# Minibinder mutations against an Actinomycetes HIT domain-containing protein

Target sequence: MATVFTKIISGEFPGLFAWADDRCVVFASIDPITTGHLLVVPRDEVVSFTKADDNLLAHLMKVAAIIGRAQEKAFDAPRAGLIVAGFEVPHLHVHVMPIHSEGDLSFANAKRAESQELRVAVERVRGELRAQGHGANVPADVSAPGL

Starting binder: SEEERREGEGRKRENRVALGFSIMRIKTLGGYTPAEEAEIEALLAEAARILASPDLSEAAFDRFDELMDRLLEIMRVAKARQ

The two are predicted to dock like this:
């Protein structure tokens, strides 16, 4: 059975999208740890990062770095942070978010965000991705996973 | 079994995530008729009730899927009117 993340990636379920390529999609967390928290999700349903092939892992980390650089600029953050856990949904997803301290990087800080807040945050990252030369991978419609 | 219960709880957790993304879209899309607004309210209330229940039966999961399908259809129709 397809996971909820596969359904979001296909457009069956809604999301707010920052990036798409042939291997992965990036969309907003609805319970952000910090403003701008995004999920890098492979199209391939891999249950955890320890079961992903090396080429997929390398690609996901490359995309996470691209997203992180945009987050740092968009939110004036000294760092982007990463978490890989996988208990929420059995589909590999890399949490990437702007952080101002190590204490920011905790699921204990996660809170459901208002829809307008999520949209504003995602649009800031999308704009910065375009400014940094990644416009070809930013979906034209923030509400649709396709380029 | 214990494994079946764990799987059921995992499915419920995924359904909670799916509902969260749908609510986000509902609030940003707009453009619903009064009849659609009333139906959305009823669908969300029933979806929340199912998720709060300890019931892990296939019937409960099937009903949740029906509610989600209907919510998505209402949103699709509303978007098409724009």
């Amino acid at each position: 059975m397809a996971t909820v993340f596969t359904k979001i990636i296909s457009g069956e379920f809604p999301g707010l999208f920052a990036w798409a390529d042939d291997r992965c999609v990036v969309f907003a967390s609805i319970d952000p740890i910090t403003t701008g928290h995004l999920l890098v999700v492979p199209r391939d349903e891999v249950v955890s990062f320890t079961k992903a092939d090396d080429n997929l892992l390398a690609h996901l980390m490359k995309v996470a770095a691209i997203i992180g650089r945009a987050q740092e600029k968009a939110f004036d953050a000294p760092r982007a942070g990463l978490i890989v856990a996988g208990f929420e949904v059995p589909h590999l997803h890399v949490h990437v978010m702007p952080i101002h301290s190590e204490g920011d990087l905790s699921f204990a800080n996660a809170k459901r965000a208002e829809s307008q807040e999520l949209r504003v945050a995602v649009e800031r990252v999308r704009g910065e991705l375009r400014a940094q030369g990644h416009g070809a991978n930013v979906p034209a419609d923030v509400s649709a996973p396709g380029l | 079994s214990e494994e079946e219960r764990r799987e059921g709880e995992g499915r419920k957790r995924e359904n909670r995530v799916a509902l969260g993304f749908s609510i986000m879209r509902i609030k940003t899309l707009g453009g619903y008729t009064p009849a659609e607004e009333a139906e959305i309210e009823a669908l969300l209330a029933e979806a929340a009730r199912i998720l709060a229940s300890p019931d892990l039966s296939e019937a409960a999961f099937d009903r949740f899927d029906e509610l989600m399908d209907r919510l998505l259809e209402i949103m699709r129709v509303a978007k098409a009117r724009q």

All structures and outcomes here are computed predictions, and none has been measured in an experiment.

## Candidate 1: F21W

If we introduce F21W, we see looser predicted binding. In the starting binder, our working design, F21 on helix 1 rests against target I8, P14, F27 and I30. The variant cannot be placed reliably on the target, possibly because tryptophan's larger ring overfills this hydrophobic pocket.

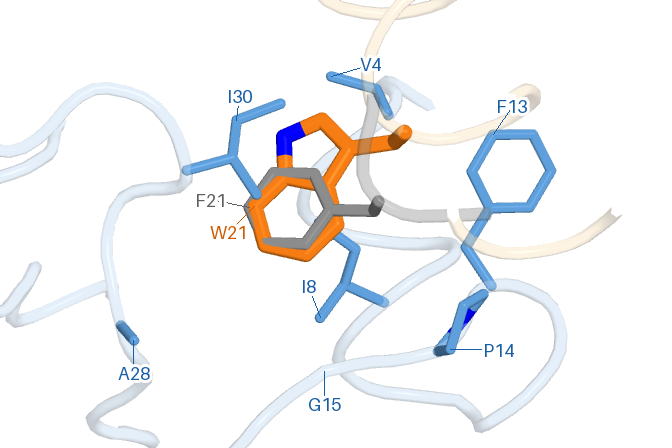
F21W near target I8, F13, P14 and I30, with the old side chain gray, the new one orange and target residues blue. Dashes in these pictures mark polar contacts in a single prediction; a bond that most other predictions lack is treated as absent in the text.

## Candidate 2: F21I

In the modelled complex, F21I is a strongly affinity-reducing change. No dependable binding geometry emerges. Isoleucine is hydrophobic but short and branched, so the pocket probably needs the reach and flat shape of phenylalanine. The binder keeps F21.

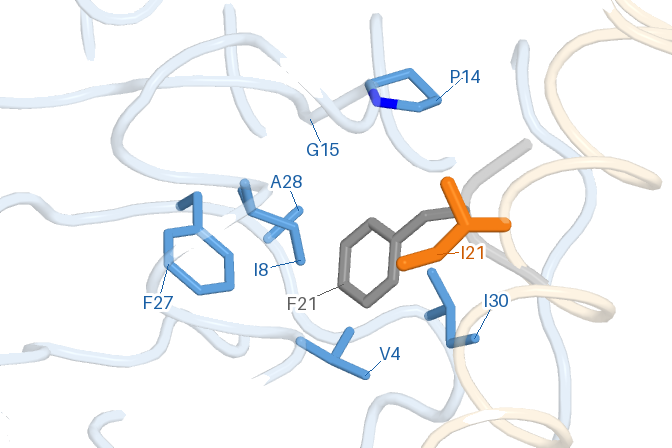
F21I beside target I8, P14, F27 and I30.

## Candidate 3: T28H

T28H, compared with the working design, is predicted to reduce affinity. Binder T28, further along helix 1, lies against target S115. A rigid, polar ring may fit poorly there, though histidine's position is uncertain. The mutation is dropped.

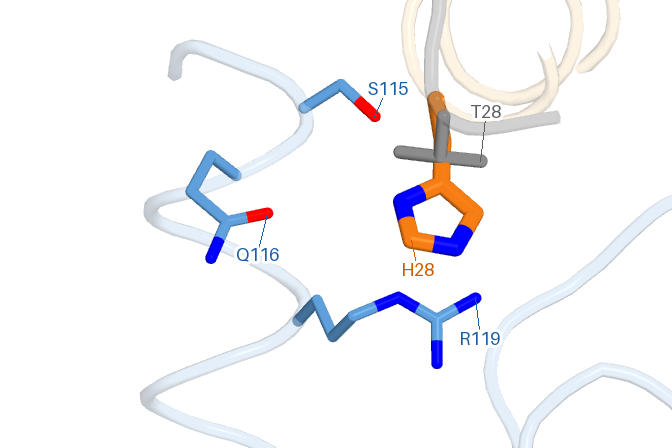
T28H with target S115, Q116 and R119.

## Candidate 4: V17T and F21N

V17T with F21N: a much worse binder by prediction. Binder V17 normally meets target V4, E88 and V89, one helical turn from F21. The variant has no reliable placement, and neither mutation is kept. Both put polar groups at largely nonpolar contacts, where shedding water is probably costly, but their effects cannot be separated.

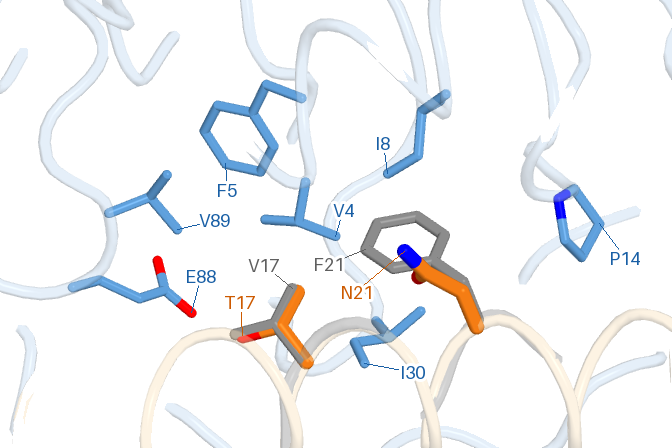
V17T and F21N overlaid on the earlier design's pose, near target V4, I8, I30 and V89.

## Candidate 5: A18Y

The A18Y variant, modelled with the target, is seemingly a weaker binder. The methyl group of binder A18 sits against target F13. Tyrosine may be too bulky for that close approach, although its contacts remain unresolved. Alanine stays.

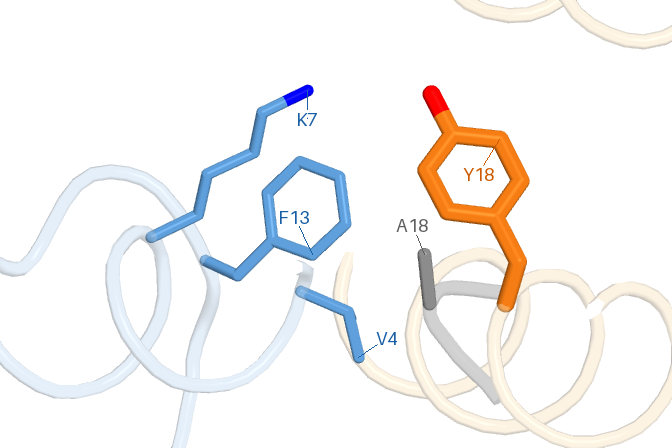
A18Y near target V4, K7 and F13.

## Candidate 6: M24L

Carrying M24L, the binder is impaired in predicted binding relative to the working design. Binder M24 nestles among target G15, L16, I30, S115 and L118, and its backbone hydrogen-bonds to S115. The variant's placement is uncertain, but branched leucine may fail to follow a path open to slender, flexible methionine, which is retained.

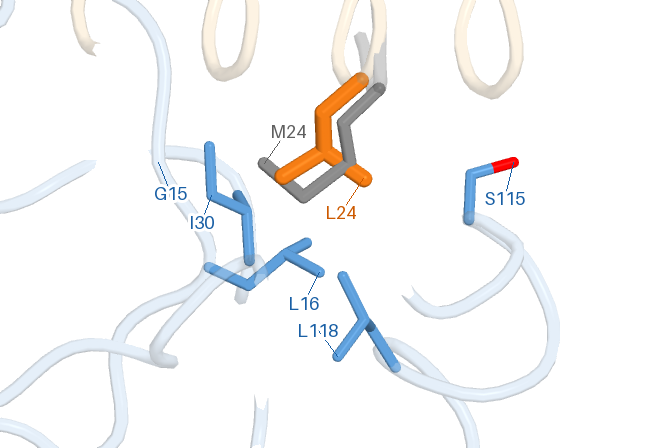
M24L among target G15, L16, I30, S115 and L118.

## Candidate 7: A18V

If we introduce A18V, we see far looser predicted binding. No trustworthy arrangement replaces alanine's fit against target F13, so alanine again stays. Valine fares worse than the larger tyrosine, suggesting that size is only part of the problem: branching next to the backbone is also unfavorable in a helix.

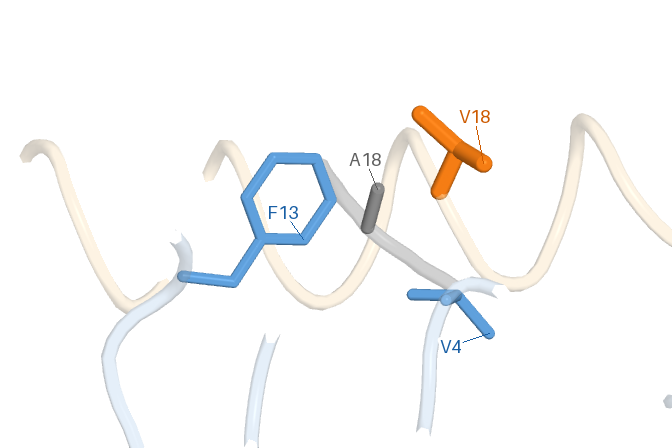
A18V beside target V4 and F13.

## Candidate 8: R13K

For the binder in complex with the target, R13K is computed to be about affinity-neutral. Either side chain only grazes target F87 and E88. Elsewhere, binder E14 trades target P90 for T3 and the V4 backbone, and binder A18 reaches target V4, while binder F21 and T28 lose target P14 and S115, respectively. These shifts may cancel out, and the working design is unchanged.

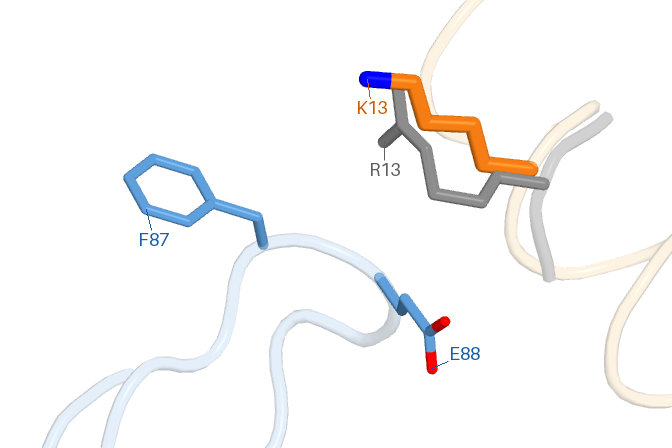
R13K next to target F87 and E88.

## Candidate 9: K27S

K27S, compared with the working design, is predicted to reduce affinity sharply. Binder K27 makes only glancing contact with target E114 and S115, and the variant cannot be positioned with confidence. The contacts do not explain so large a loss. Serine is not adopted.

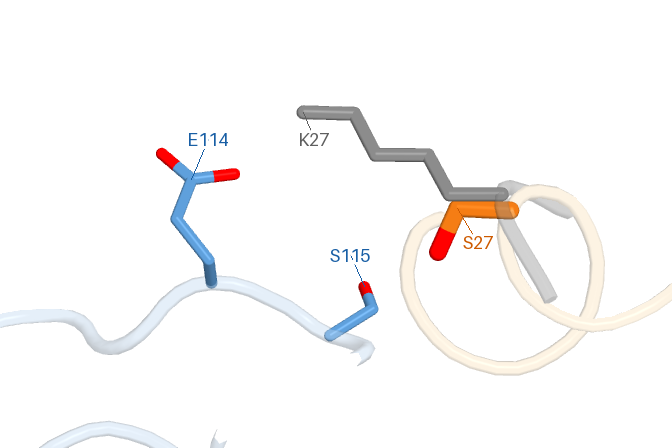
K27S overlaid on the earlier design's pose, near target E114 and S115.

## Candidate 10: S22M

S22M: a far better binder by prediction. Binder S22 hardly reaches target P14, whereas methionine lies against both F13 and P14. Its long, nonpolar chain probably covers ring surfaces that serine leaves exposed. Binder E14 also gains a hydrogen bond to the target V4 backbone. S22M enters the working design.

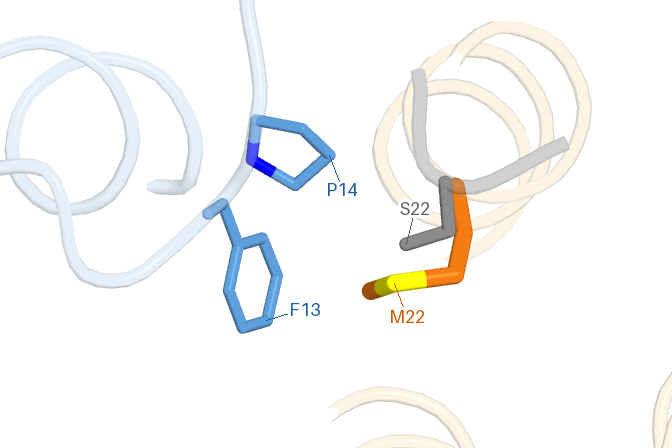
S22M with target F13 and P14.

## Candidate 11: T28L

Modelled with the target, the T28L variant appears to be a much stronger binder. In the working design, T28 only brushes target S115 and R119. Leucine settles against both and adds target L16 and Q116, plausibly burying itself against L16 and the carbon portions of the polar residues. T28L is carried forward alongside S22M.

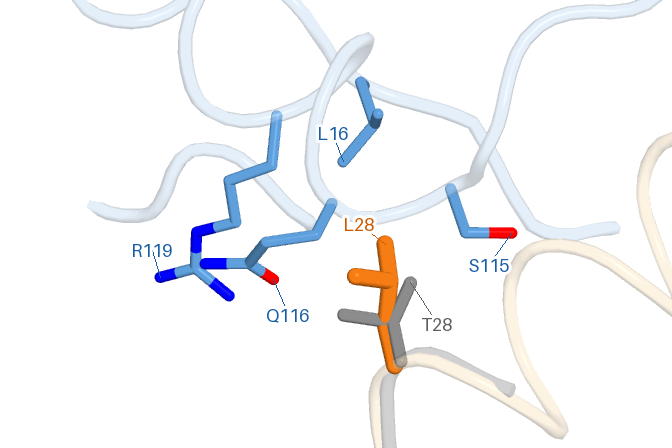
T28L among target L16, S115, Q116 and R119.

## Candidate 12: K27S and L28Y

Carrying K27S and L28Y, the binder is greatly impaired in predicted binding. Binder position 27 stays at the fringe of target S115. Tyrosine leans on and hydrogen-bonds to target R119 but gives up leucine's contacts with L16, S115 and Q116. That looks a poor trade, yet K27S was damaging alone, so tyrosine's share is unclear. Neither is kept.

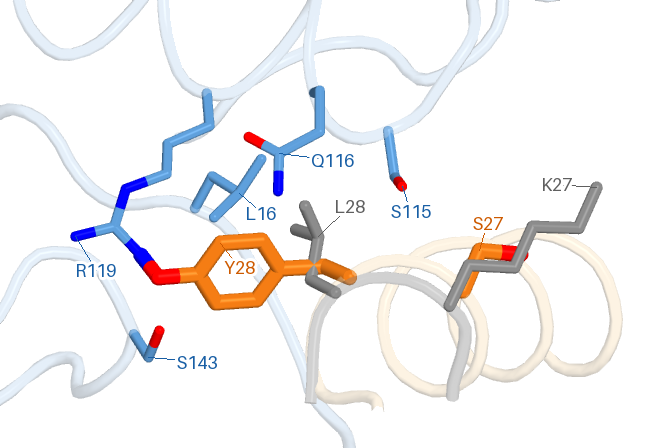
K27S and L28Y near target L16, S115, Q116 and R119.

## Candidate 13: M24Q

If we introduce M24Q, we see looser binding in the model. Glutamine touches target I30, S115 and L118 and hydrogen-bonds to the A113 and S115 backbone. However, methionine's contacts with target G15 and L16 disappear, and binder F21 loses target P14. The new bonds apparently do not repay the cost of putting an amide in a hydrophobic site, so methionine stays.

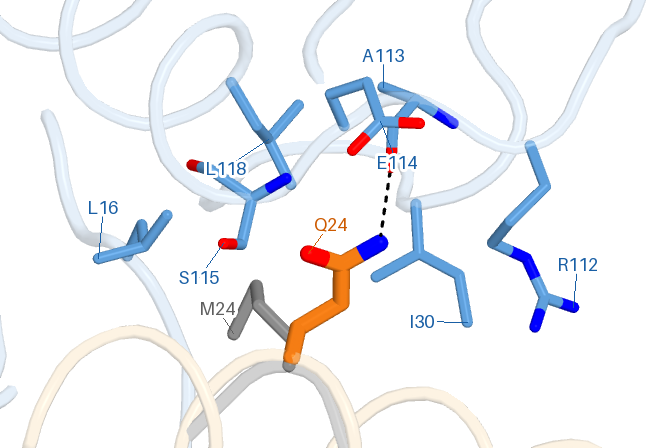
M24Q with target L16, I30, A113, S115 and L118.

## Candidate 14: E14R and M24W

In the modelled complex, E14R with M24W is a strongly affinity-reducing change. Binder E14 normally touches target T3, V4 and P90 and hydrogen-bonds to the V4 backbone. Arginine's side chain cannot accept such a bond, and tryptophan may crowd methionine's site by target L16 and L118. Without a reliable structure, either could be responsible, and both are discarded.

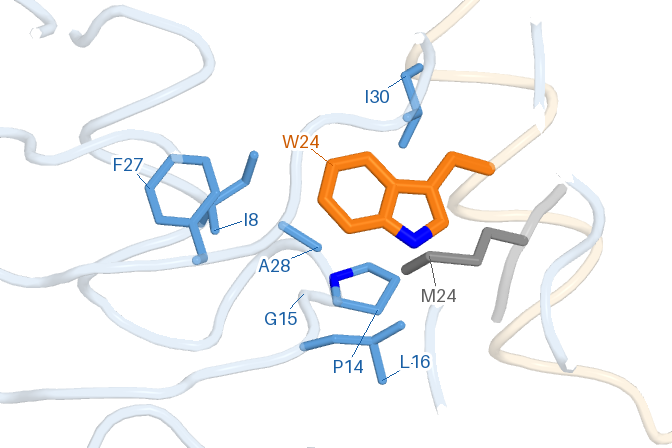
M24W near target P14, G15, L16 and I30.

## Candidate 15: F21I and M24L

F21I with M24L, compared with the working design, is predicted to reduce affinity greatly. Each was harmful alone, and together they yield no dependable complex. The binder's added M22 and L28 apparently cannot compensate for disturbing the contacts at target I8, F27, L16 and L118. The pair is dropped.

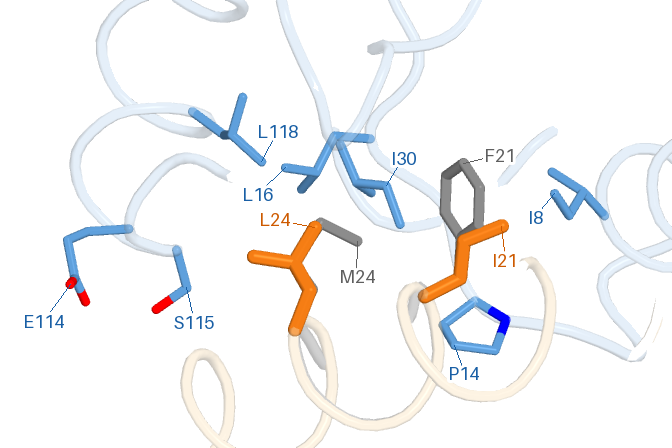
F21I and M24L near target I8, L16, I30 and L118.

## Candidate 16: E14D and A18G

E14D with A18G: a much worse binder in the computation. The shorter aspartate keeps its contact and hydrogen bond with target V4 but loses T3 and P90. Glycine scarcely reaches target V4 or F13. Binder M22 and L72, the latter on helix 3, also lose target F13, and binder F21 loses target P14. Shorter reach and glycine's tendency to loosen helices could both contribute. Neither mutation is retained.

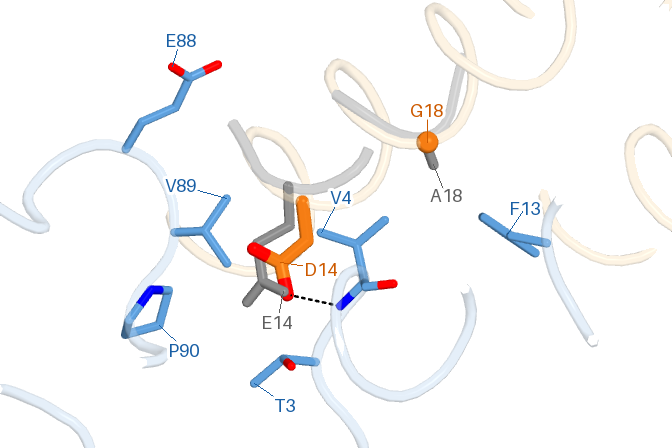
E14D and A18G with target T3, V4, F13 and P90.

## Candidate 17: R25G and K27E

The variant with R25G and K27E, modelled on the target, is seemingly a stronger binder. Glycine largely gives up arginine's contact with target P14, while glutamate hydrogen-bonds to target S115, which lysine only skimmed.

Binder A18 gains target V4 and binder L72 gains target E12, while binder E14 and F21 lose target P90 and P14, respectively. Binder D69 also comes near target E12, a potentially repulsive pairing. The new hydrogen bond or the overall reseating may explain the gain, but neither mutation is tested alone. Both join the working design.

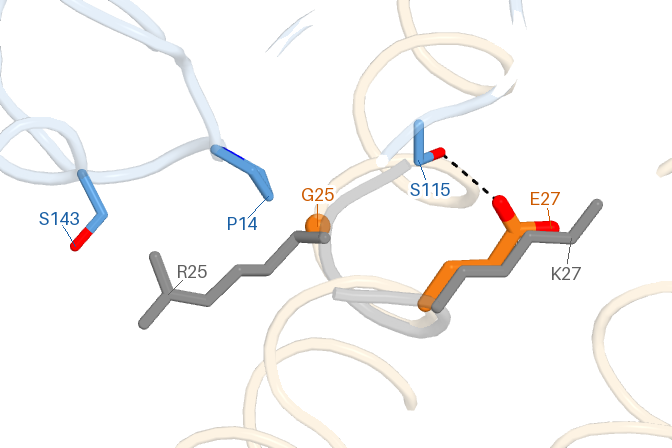
R25G and K27E near target P14, S115 and S143.

## Candidate 18: E14F and M24S

Carrying E14F and M24S, the binder is expected to be severely impaired in binding relative to the working design. Phenylalanine rests on target P90, abandoning glutamate's contacts with T3, V4 and V89 and its bond to the V4 backbone. Serine hydrogen-bonds to target S115 but vacates the site formed by G15, L16, I30 and L118. Binder R13 also loses its bond to the target F87 backbone, and binder A18 leaves target F13. Either mutation could account for the decline, and neither is kept.

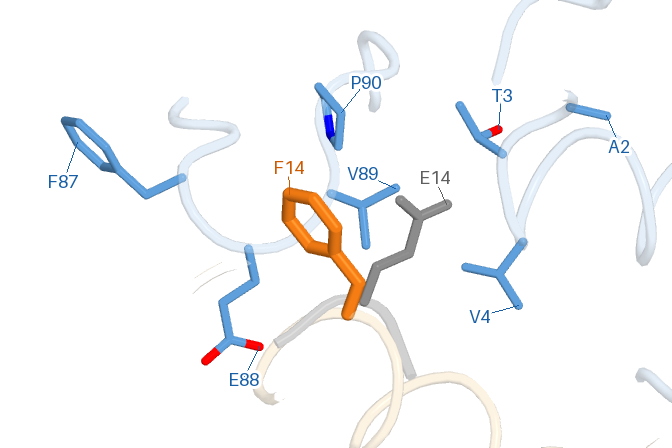
E14F near target T3, V4, V89 and P90.

## The final design

The best design overall carries S22M, R25G, K27E and T28L, and is predicted to bind far better than the starting binder.

Final sequence: SEEERREGEGRKRENRVALGFMIMGIELLGGYTPAEEAEIEALLAEAARILASPDLSEAAFDRFDELMDRLLEIMRVAKARQ

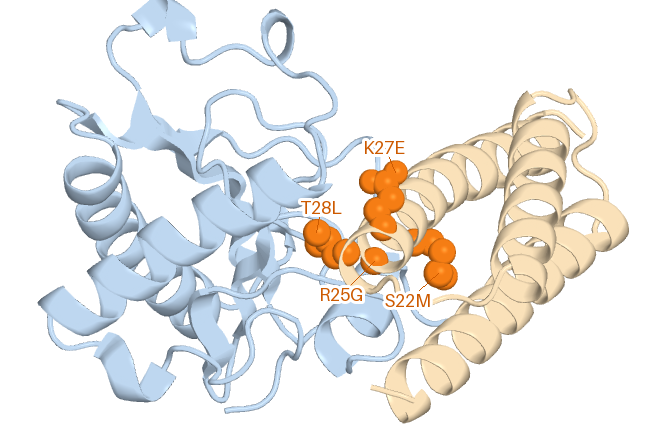
The final complex, with the target pale blue, the binder pale orange and side chains that differ from the start as orange spheres.

## What this target wants from a binder

The predictions favor a closely fitted, mostly hydrophobic face on helix 1. At its center, they prefer phenylalanine at binder position 21, against target I8, F27 and I30, and methionine at 24, against target G15, L16, I30 and L118. The largest predicted gains extend this face, with methionine at 22 over target F13 and P14, and leucine at 28 among target L16, S115, Q116 and R119. Alanine suits binder position 18, and V17 meets target E88 and V89. From helix 3, binder M68, L72 and M75 help cover target E12 to P14.

Polar contacts flank this face: binder R13 and E14 hydrogen-bond to the target backbone at F87 and V4, and binder E27 to target S115. Support for binder E14, V17, G25 and E27 comes only from paired mutations, and lysine does about as well at 13 in the starting design.

The predictions disfavor tryptophan or isoleucine at 21, tyrosine or valine at 18, leucine or glutamine at 24, serine at 27 and histidine at 28. More broadly, they caution against giving up well-fitted nonpolar contact to gain a hydrogen bond.